Our target was a TusA-related sulfurtransferase from Thalassotalea: MSILVWVYAMEYRYDGTQEKCPLPLVKTRVILNKMAQGDRCWVLLSDGGSKSDIPRYLKRKQIPHTITTLENNNIEIVITR

We started from this antibody Fv, with its heavy chain (HC) and light chain (LC) each numbered sequentially: VH: QVQLVESGGGVVQPGRSLRLSCAASGFTFSSYYMHWVRQAPGKGLEWVAVIWPGGNNKYYTDSVKGRFTISRDNSKNTLYLQMNTLRAEDTAVYYCARSEYVQFIIIPTGLDVWGKGTTVTVSS VL: DIQMTQSPSSLSASVGDRVTITCRASQSIGRSLNWYQQKPGKAPKLLIYAASKLQSGVPSRFSGSGSGTDFTLTISSLQPEDFATYYCQQESWVRWTFGGGTKVEIK

The predicted pose of the binder on its target:
């Protein structure tokens, strides 16, 4: 049996500030499906619907994340798998 | 050849204003993040501000918030920094720099191109 | 804000020496760490991005390693043109922070 040791976590970034609900949620879910354990995803959002829907989705799926409100009222979500 | 050239530096008294410009050439300016980074005499580098390709997102280091405004004119391939209410601690060489924008990326790319800098001296 | 602590603040070395510079983040930044070289009177130059990836045109004697909070820049055999100040920088997208710098001087 060969054991491959993965020492390299991936960092994904998605700028969702130019898009409106539901597209940012759809794209975020695509990224989440590609993420391995230990990977991180940084999402920026401006749309009010997306700012509500994405955190609610992450909480429902019990996916660890942190949310920061930025000075221009965009939010940054950092998601860990 | 990719090039960034800053201008507009000078000597000014505290409380006054100054506007810096950065002329870009050799690349699609409207497709990049643009940044200002400063360096006080004998000191290290300090990131000042960033502006998104479309000009709609801007972020600043805490010490300049409310006093400095970053802006860009994509039709003129020019980045600006409006510096109001200048203080002695704003004395520095100011660099413009670019970083790659992609909506969806898997790794960071750093500040790959820098200008030569323009000097701002704030003294009484 | 993410604080970047760089050490040593300066070092003296001879041509041919192996030089190691370290950088520590106050919280995990994954691999979002870049290294720059700056010579006196010149603008900084990007050396390493994403912790370990060598920028085009940078000599292979430069290498970077680390993830999370602890990062290292290594110069495997110091050359005369490598006497400069080196900066690490975290790229957490909307909040960029440089380390304090490491000046590498000739012994």
């Amino acid at each position: 049996m060969s054991i491959l040791v993965w020492v390299y976590a991936m960092e994904y970034r998605y700028d969702g500030t130019q898009e409106k609900c539901p597209l940012p949620l759809v794209k975020t879910r695509v990224i989440l499906n590609k993420m391995a354990q230990g990977d991180r995803c940084w999402v920026l959002l401006s749309d009010g619907g997306s700012k509500s829907d994405i955190p609610r989705y992450l909480k429902r799926k019990q996916i660890p994340h942190t949310i920061t409100t930025l000075e221009n009222n965009n939010i940054e979500i950092v998601i860990t798998r | 050849q990719v090039q960034l050239v800053e201008s507009g530096g000078g000597v000014v008294q505290p409380g006054r204003s100054l506007r810096l410009s950065c002329a870009a050439s050799g690349f699609t300016f409207s497709s990049y993040y643009m940044h200002w980074v400063r360096q006080a005499p004998g000191k290290g580098l300090e990131w000042v501000a960033v502006i998104w390709p479309g000009g709609n997102n801007k972020y600043y280091t805490d010490s300049v918030k409310g006093r400095f405004t970053i802006s860009r004119d994509n039709s003129k391939n020019t980045l600006y920094l409006q510096m109001n209410t200048l203080r002695a601690e704003d004395t520095a060489v100011y660099y413009c720099a670019r970083s790659e924008y992609v909506q969806f990326i898997i790794i960071p790319t750093g500040l790959d191109v820098w200008g030569k800098g323009t000097t701002v001296t704030v003294s009484s | 804000d993410i604080q970047m602590t760089q050490s040593p603040s300066s070092l003296s070395a001879s041509v041919g020496d192996r030089v190691t510079i370290t950088c520590r983040a106050s919280q995990s930044i994954g691999r979002s760490l870049n290294w720059y070289q700056q010579k006196p009177g010149k603008a900084p130059k990007l050396l390493i991005y994403a912790a370990s990836k060598l920028q085009s045109g940078v000599p292979s004697r430069f290498s970077g390693s680390g993830s999370g909070t602890d990062f290292t820049l290594t110069i495997s055999s110091l050359q005369p043109e490598d006497f400069a100040t080196y900066y690490c920088q975290q790229e957490s997208w909307v909040r960029w922070t440089f380390g304090g710098g490491t000046k590498v001087e000739i012994k």

Every structure and every shift in binding here was computed, not measured.

The first variant changed HC phenylalanine 104 to leucine and LC serine 32 to glycine. With these in place, the target was predicted to be engaged worse than by the starting antibody, which remained our working design. Phe104, in CDR-H3, had rested against the target's Tyr14 and Ile31, while Ser32, in CDR-L1, had hydrogen-bonded to its Arg13. The variant could not be placed reliably on the target, so we can only suspect that the lost ring or the lost hydroxyl mattered.

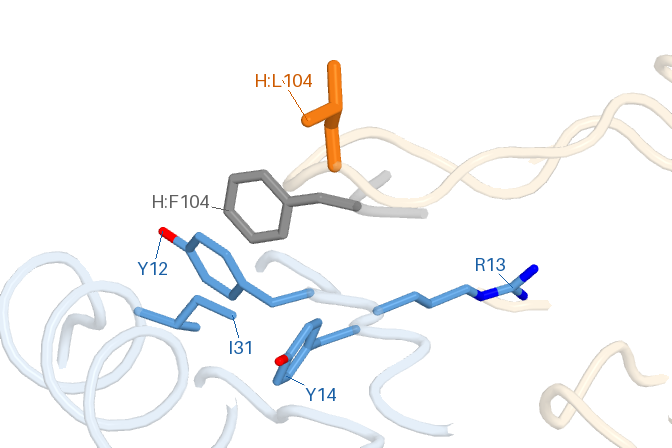
HC phenylalanine 104 to leucine, with the old side chain in gray, the new one in orange, and target Tyr12, Arg13, Tyr14 and Ile31 in blue. These views use one predicted model apiece and draw its polar contacts as dashes; the description keeps to bonds found in a majority of the models.

The variant with HC phenylalanine 104 to histidine and LC lysine 53 to isoleucine was expected to bind more weakly than the working design. Again there was no dependable structure to inspect. Lys53, in CDR-L2, had only grazed target Tyr8. Histidine keeps a ring at 104, but a smaller, more polar one, perhaps a poor partner for target Tyr14 and Ile31.

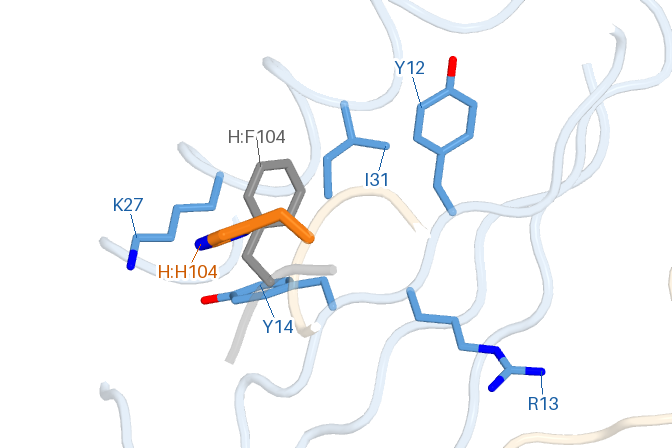
HC phenylalanine 104 to histidine, beside target Tyr12, Arg13, Tyr14, Lys27 and Ile31.

When HC glutamine 103 to lysine and LC serine 28 to asparagine were applied, predicted binding went down. Consider what Gln103 had been doing in CDR-H3. It lay against target Tyr14 and Asp15, paired backbone to backbone with Asp15, and used its side chain to hydrogen-bond to that residue's backbone and to target Glu19. Lysine cannot both donate and accept hydrogen bonds as an amide does. But the new pose was uncertain, and Ser28, whose backbone had bonded to target Arg40 from CDR-L1, changed too.

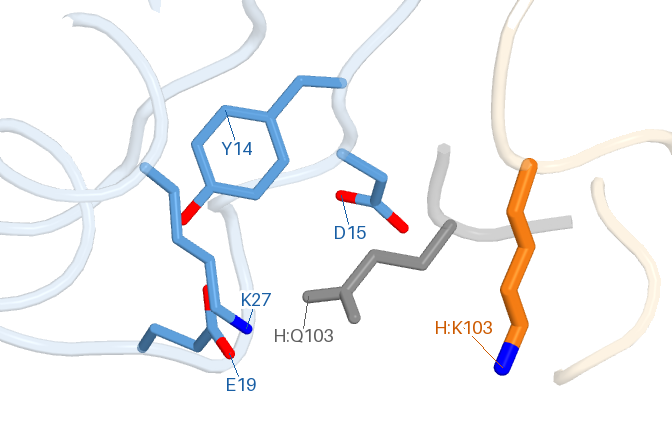
HC glutamine 103 to lysine, near target Tyr14, Asp15, Glu19 and Lys27.

With HC glycine 54 to asparagine and LC valine 94 to tyrosine in place, modelled engagement was better than in the working design. Asn54, in CDR-H2, brushed target Gln18, where glycine had made no lasting contact. In CDR-L3, Tyr94 kept valine's contact with target Leu70, and its longer, hydroxyl-tipped side chain also touched and hydrogen-bonded to target Glu76. On either side of it, LC Trp93 gained contact with that same glutamate, and LC Arg95 formed a salt bridge with target Glu71. We cannot divide the credit, and both mutations were carried forward.

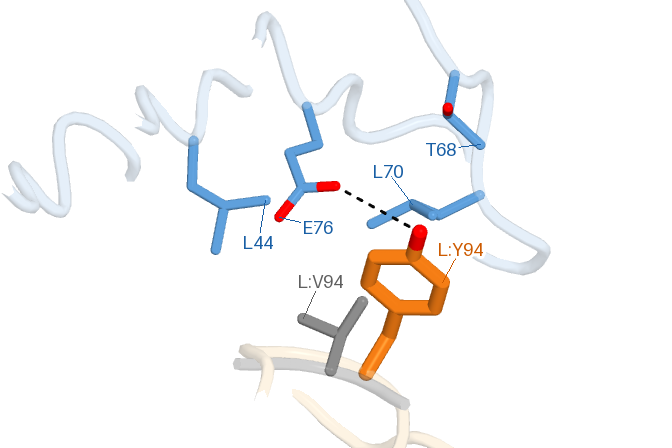
LC valine 94 to tyrosine, with target Leu44, Thr68, Leu70 and Glu76.

The variant combining HC lysine 58 to serine and HC tyrosine 59 to tryptophan was expected to bind far more weakly than this new working design. Both positions lie in CDR-H2. Lys58 had hardly reached target Asn72, but Tyr59 had nestled against the target's Leu70, Glu71 and Asn72, hydrogen-bonding to Asn72 and Asn74. A bulkier ring without the hydroxyl might not fit there, although no trustworthy pose emerged to show it.

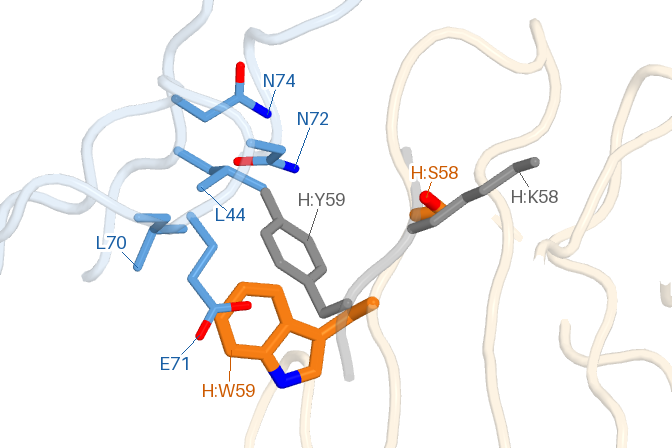
HC tyrosine 59 to tryptophan and lysine 58 to serine, with target Leu44, Leu70, Glu71, Asn72 and Asn74.

When HC tyrosine 33 to lysine and HC proline 53 to glycine were introduced, computed binding fell below the working design's. Neither position, in CDR-H1 and CDR-H2 respectively, touched the target consistently before or after. Yet HC Trp52 lost its contact with target Leu44. The effect may have been indirect: removing an aromatic ring or a rigid proline could loosen the support around that tryptophan.

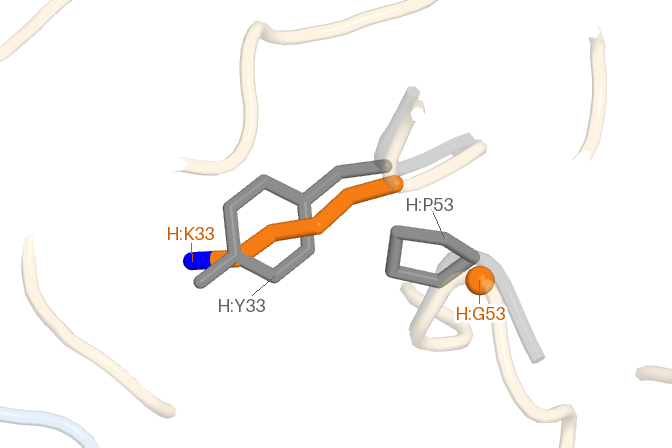
HC tyrosine 33 to lysine and proline 53 to glycine, with no target residue near enough to draw.

With HC glutamine 103 to arginine and HC isoleucine 106 to asparagine in place, both in CDR-H3, the predicted grip on the target was poorer than the working design's. Arg103 gave up glutamine's whole network with target Tyr14, Asp15 and Glu19, and merely skimmed target Arg13. Position 106 left target Met10 and paired its backbone with that of Arg13 instead. This suggests that the loop had slipped along the target's strand, though either mutation could have been responsible.

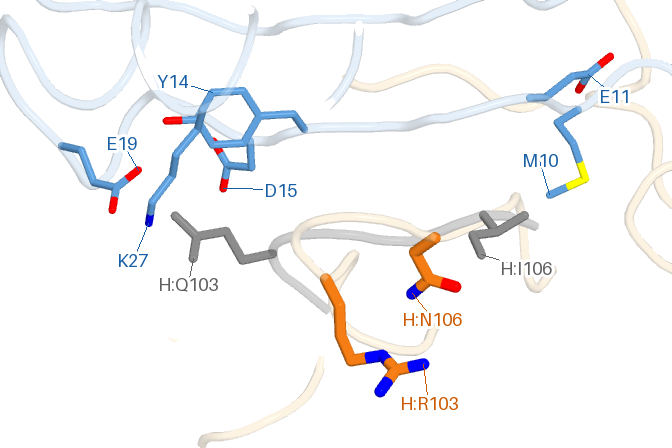
HC glutamine 103 to arginine and isoleucine 106 to asparagine, with target Met10, Glu11, Tyr14, Asp15, Glu19 and Lys27.

The variant carrying HC lysine 58 to arginine and LC isoleucine 29 to threonine was expected to bind about on par with the working design. Arginine preserved both the positive charge and the glancing contact with target Asn72. Position 29, in CDR-L1, traded a faint touch on target Trp42 for one on Glu11. LC Trp93 picked up contacts with target Trp42 and Val43, but to no clear benefit, and neither mutation was kept.

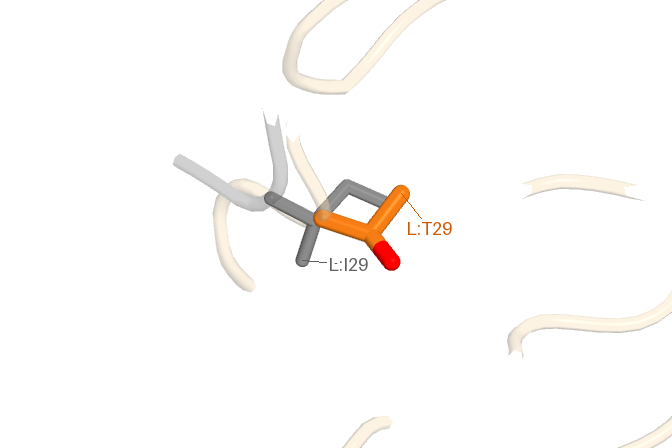
LC isoleucine 29 to threonine, with no target residue within drawing distance.

When LC isoleucine 29 to histidine and LC serine 92 to threonine were applied, predicted binding went up. Where isoleucine had scarcely reached target Trp42, histidine settled against it, and its backbone hydrogen-bonded to target Arg13. Position 92, in CDR-L3, shed its light contacts with target Arg13 and Glu76, and neighbouring LC Glu91 lost a backbone hydrogen bond to Arg13. A flat ring meeting a tryptophan is a plausible source of the gain, but the mutations came together, and both entered the working design.

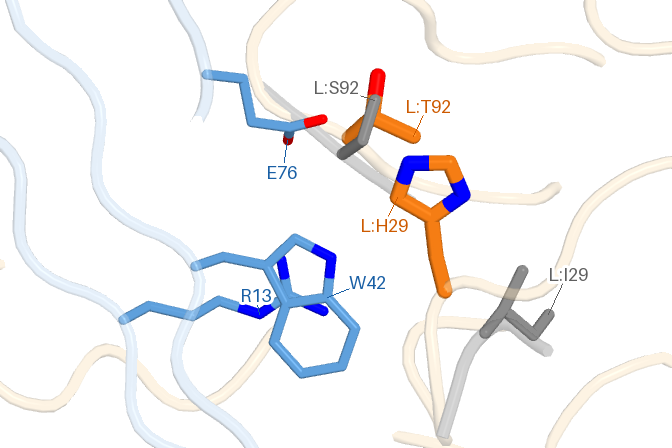
LC isoleucine 29 to histidine and serine 92 to threonine, with target Arg13, Trp42 and Glu76.

With LC serine 28 to glutamate and LC arginine 31 to methionine in place, the target was modelled as less well held than by the working design. In CDR-L1, Ser28 had hydrogen-bonded to target Arg40, yet glutamate, despite its complementary charge, found no stable partner. Arg31 had bonded to target Glu11 and the backbone of Ala9, whereas methionine lay against target Arg13 and Trp42. The heavy chain shifted too, gaining contacts with target Val30, Ile31 and Lys34, while HC Tyr59 left target Leu70 and HC Gln103 left target Tyr14. Losing those polar anchors may have let the whole antibody tilt.

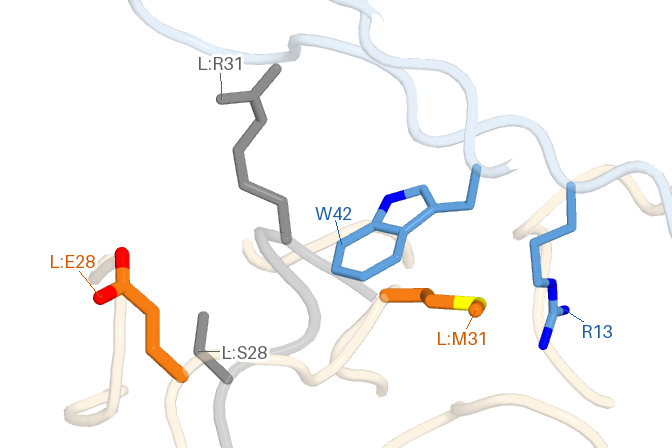
LC arginine 31 to methionine and serine 28 to glutamate, with the old binder laid onto the new pose beside target Arg13 and Trp42.

The variant with HC tyrosine 59 to arginine and HC isoleucine 105 to leucine was expected to show much weaker binding than the working design. Arginine kept none of tyrosine's hydrogen bonds to target Asn72 and Asn74, and only brushed the target's Leu44 and Leu70. The salt bridge from LC Arg95 to target Glu71 vanished as well. In CDR-H3, Leu105 retained the backbone pairing with target Arg13 but lost isoleucine's contact with target Tyr12. Both replacements of Tyr59 had now accompanied large predicted losses, which suggested that it mattered, although neither was tested alone.

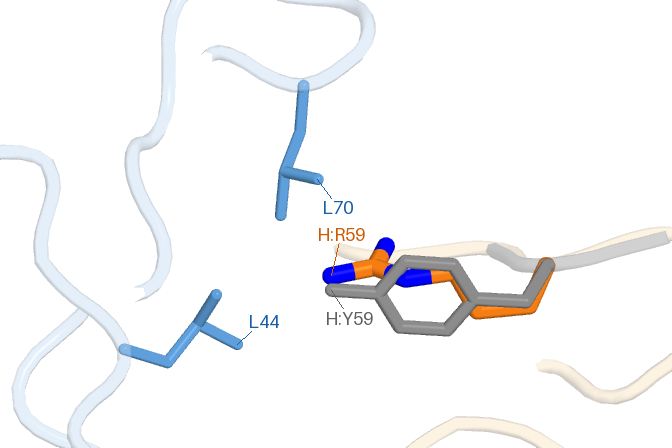
HC tyrosine 59 to arginine, with the old binder superimposed on the new pose near target Leu44 and Leu70.

When HC isoleucine 107 to threonine and LC serine 32 to tryptophan were introduced, computed binding rose. Position 107, in CDR-H3, had no persistent target contact either way. At 32, serine's hydrogen bond to target Arg13 gave way to a broad indole ring that lay against target Tyr12, Arg13 and Trp42, with a new hydrogen bond to target Glu11. HC Ile106 also gained contact with target Tyr12. The added surface may have helped, or threonine may have settled CDR-H3, and both mutations were carried forward.

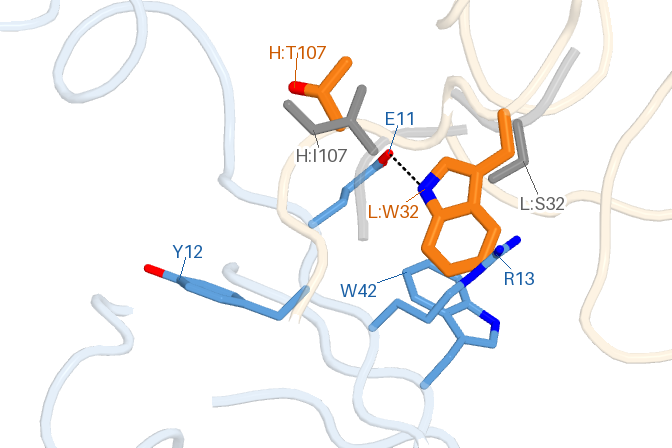
LC serine 32 to tryptophan and HC isoleucine 107 to threonine, with target Glu11, Tyr12, Arg13 and Trp42.

With LC serine 28 to aspartate and LC tryptophan 32 back to serine, the target was predicted to be engaged better than by the working design. Ser28 had by then been only grazing target Arg40, and aspartate made a salt bridge with it, something glutamate had not done in its own variant. Ser32 surrendered the ring's contacts but recovered its hydrogen bond to target Arg13. That arginine also regained a bond to the backbone of LC His29, while losing its salt bridge with LC Glu91. So tryptophan appeared dispensable, at least alongside Asp28, and both changes were kept.

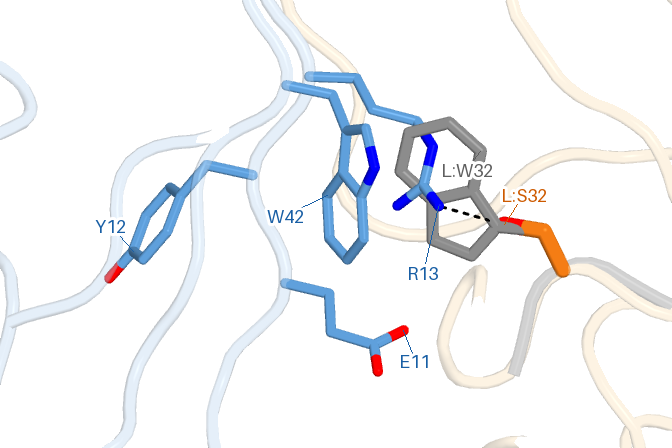
LC tryptophan 32 to serine, with target Glu11, Tyr12, Arg13 and Trp42.

The variant pairing HC glutamine 103 to lysine with LC tryptophan 93 to tyrosine was expected to bind far more weakly than the working design. From CDR-L3, Trp93 had spanned the target's Arg13, Tyr14, Asp15, Leu44 and Glu76 and hydrogen-bonded to the backbone of its Trp42. The smaller tyrosine reached only Leu44. Lys103 kept the backbone pairing with target Asp15 but none of glutamine's side-chain contacts, and HC Ile105 and Ile106 lost their packing against the target. Both substitutions looked costly, though we cannot say in what proportion.

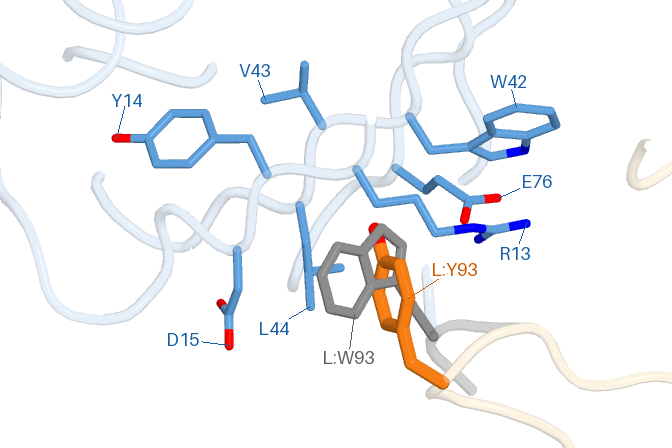
LC tryptophan 93 to tyrosine, with target Arg13, Tyr14, Asp15, Trp42, Val43, Leu44 and Glu76.

When HC phenylalanine 104 to glutamate and LC tryptophan 93 to valine were applied, predicted binding dropped steeply. Glu104 still touched target Tyr14 but lost the helix residues Lys27 and Ile31. Val93 held on to target Arg13, Leu44 and Glu76, while losing Tyr14, Asp15 and the hydrogen bond to Trp42. Presumably a charged group and a small branched one could not cover the surfaces that the two aromatic side chains had.

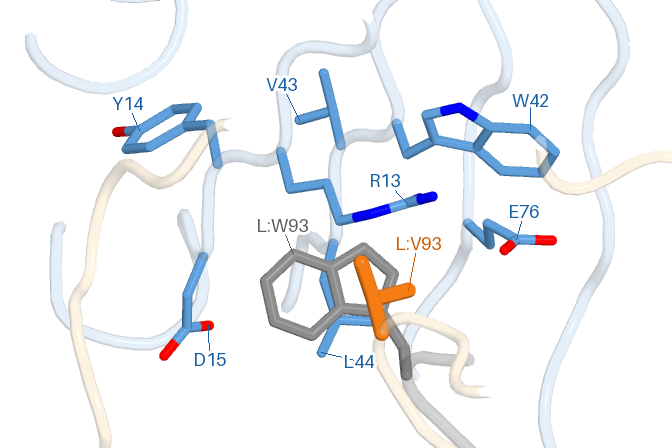
LC tryptophan 93 to valine, with target Arg13, Tyr14, Asp15, Trp42, Val43, Leu44 and Glu76.

The best design overall was therefore the variant that introduced LC Asp28 and restored LC Ser32, and it was predicted to bind far better than the starting antibody. It carried HC glycine 54 to asparagine and isoleucine 107 to threonine, with LC serine 28 to aspartate, isoleucine 29 to histidine, serine 92 to threonine and valine 94 to tyrosine.

Its sequence was: VH: QVQLVESGGGVVQPGRSLRLSCAASGFTFSSYYMHWVRQAPGKGLEWVAVIWPNGNNKYYTDSVKGRFTISRDNSKNTLYLQMNTLRAEDTAVYYCARSEYVQFIITPTGLDVWGKGTTVTVSS VL: DIQMTQSPSSLSASVGDRVTITCRASQDHGRSLNWYQQKPGKAPKLLIYAASKLQSGVPSRFSGSGSGTDFTLTISSLQPEDFATYYCQQETWYRWTFGGGTKVEIK

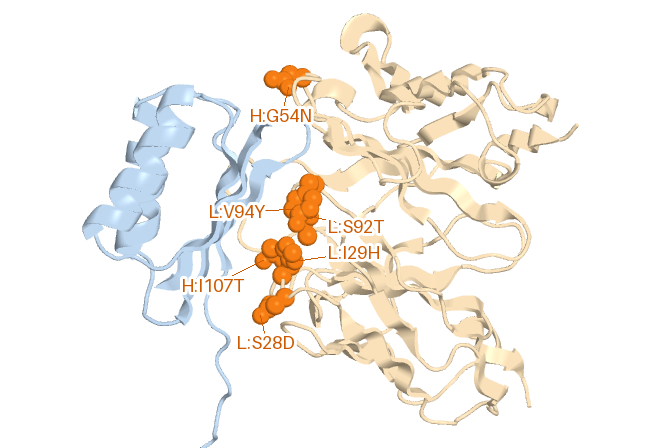
The whole final complex, with the target in pale blue, the binder in pale orange, and side chains that differ from the start as orange spheres.

So what did this target want from a binder? The predictions favored a CDR-H3 that paired its backbone with the target's strand at Arg13 and Asp15, presenting an amide at HC 103, a nonpolar aromatic ring at HC 104 for target Tyr14 and the adjacent helix, and isoleucines at HC 105 and 106. They favored a broad tryptophan at LC 93 across the strands and a tyrosine at HC 59 against target Leu70 to Asn74, with HC Trp52 and Tyr101 hydrogen-bonding to target Asp15.

The predicted gains came around that core, always from paired mutations. They included a short acid at LC 28 for target Arg40, a histidine ring at LC 29 for target Trp42, a tyrosine at LC 94 on target Leu70, and an amide at HC 54, which ended up hydrogen-bonded to target Gln18. The predictions argued against putting a positive charge at HC 103, shrinking HC Phe104 or LC Trp93, and replacing HC Tyr59. More tentatively, they favored keeping LC Arg31, and leaving HC Tyr33 and Pro53 alone even though neither held the target directly.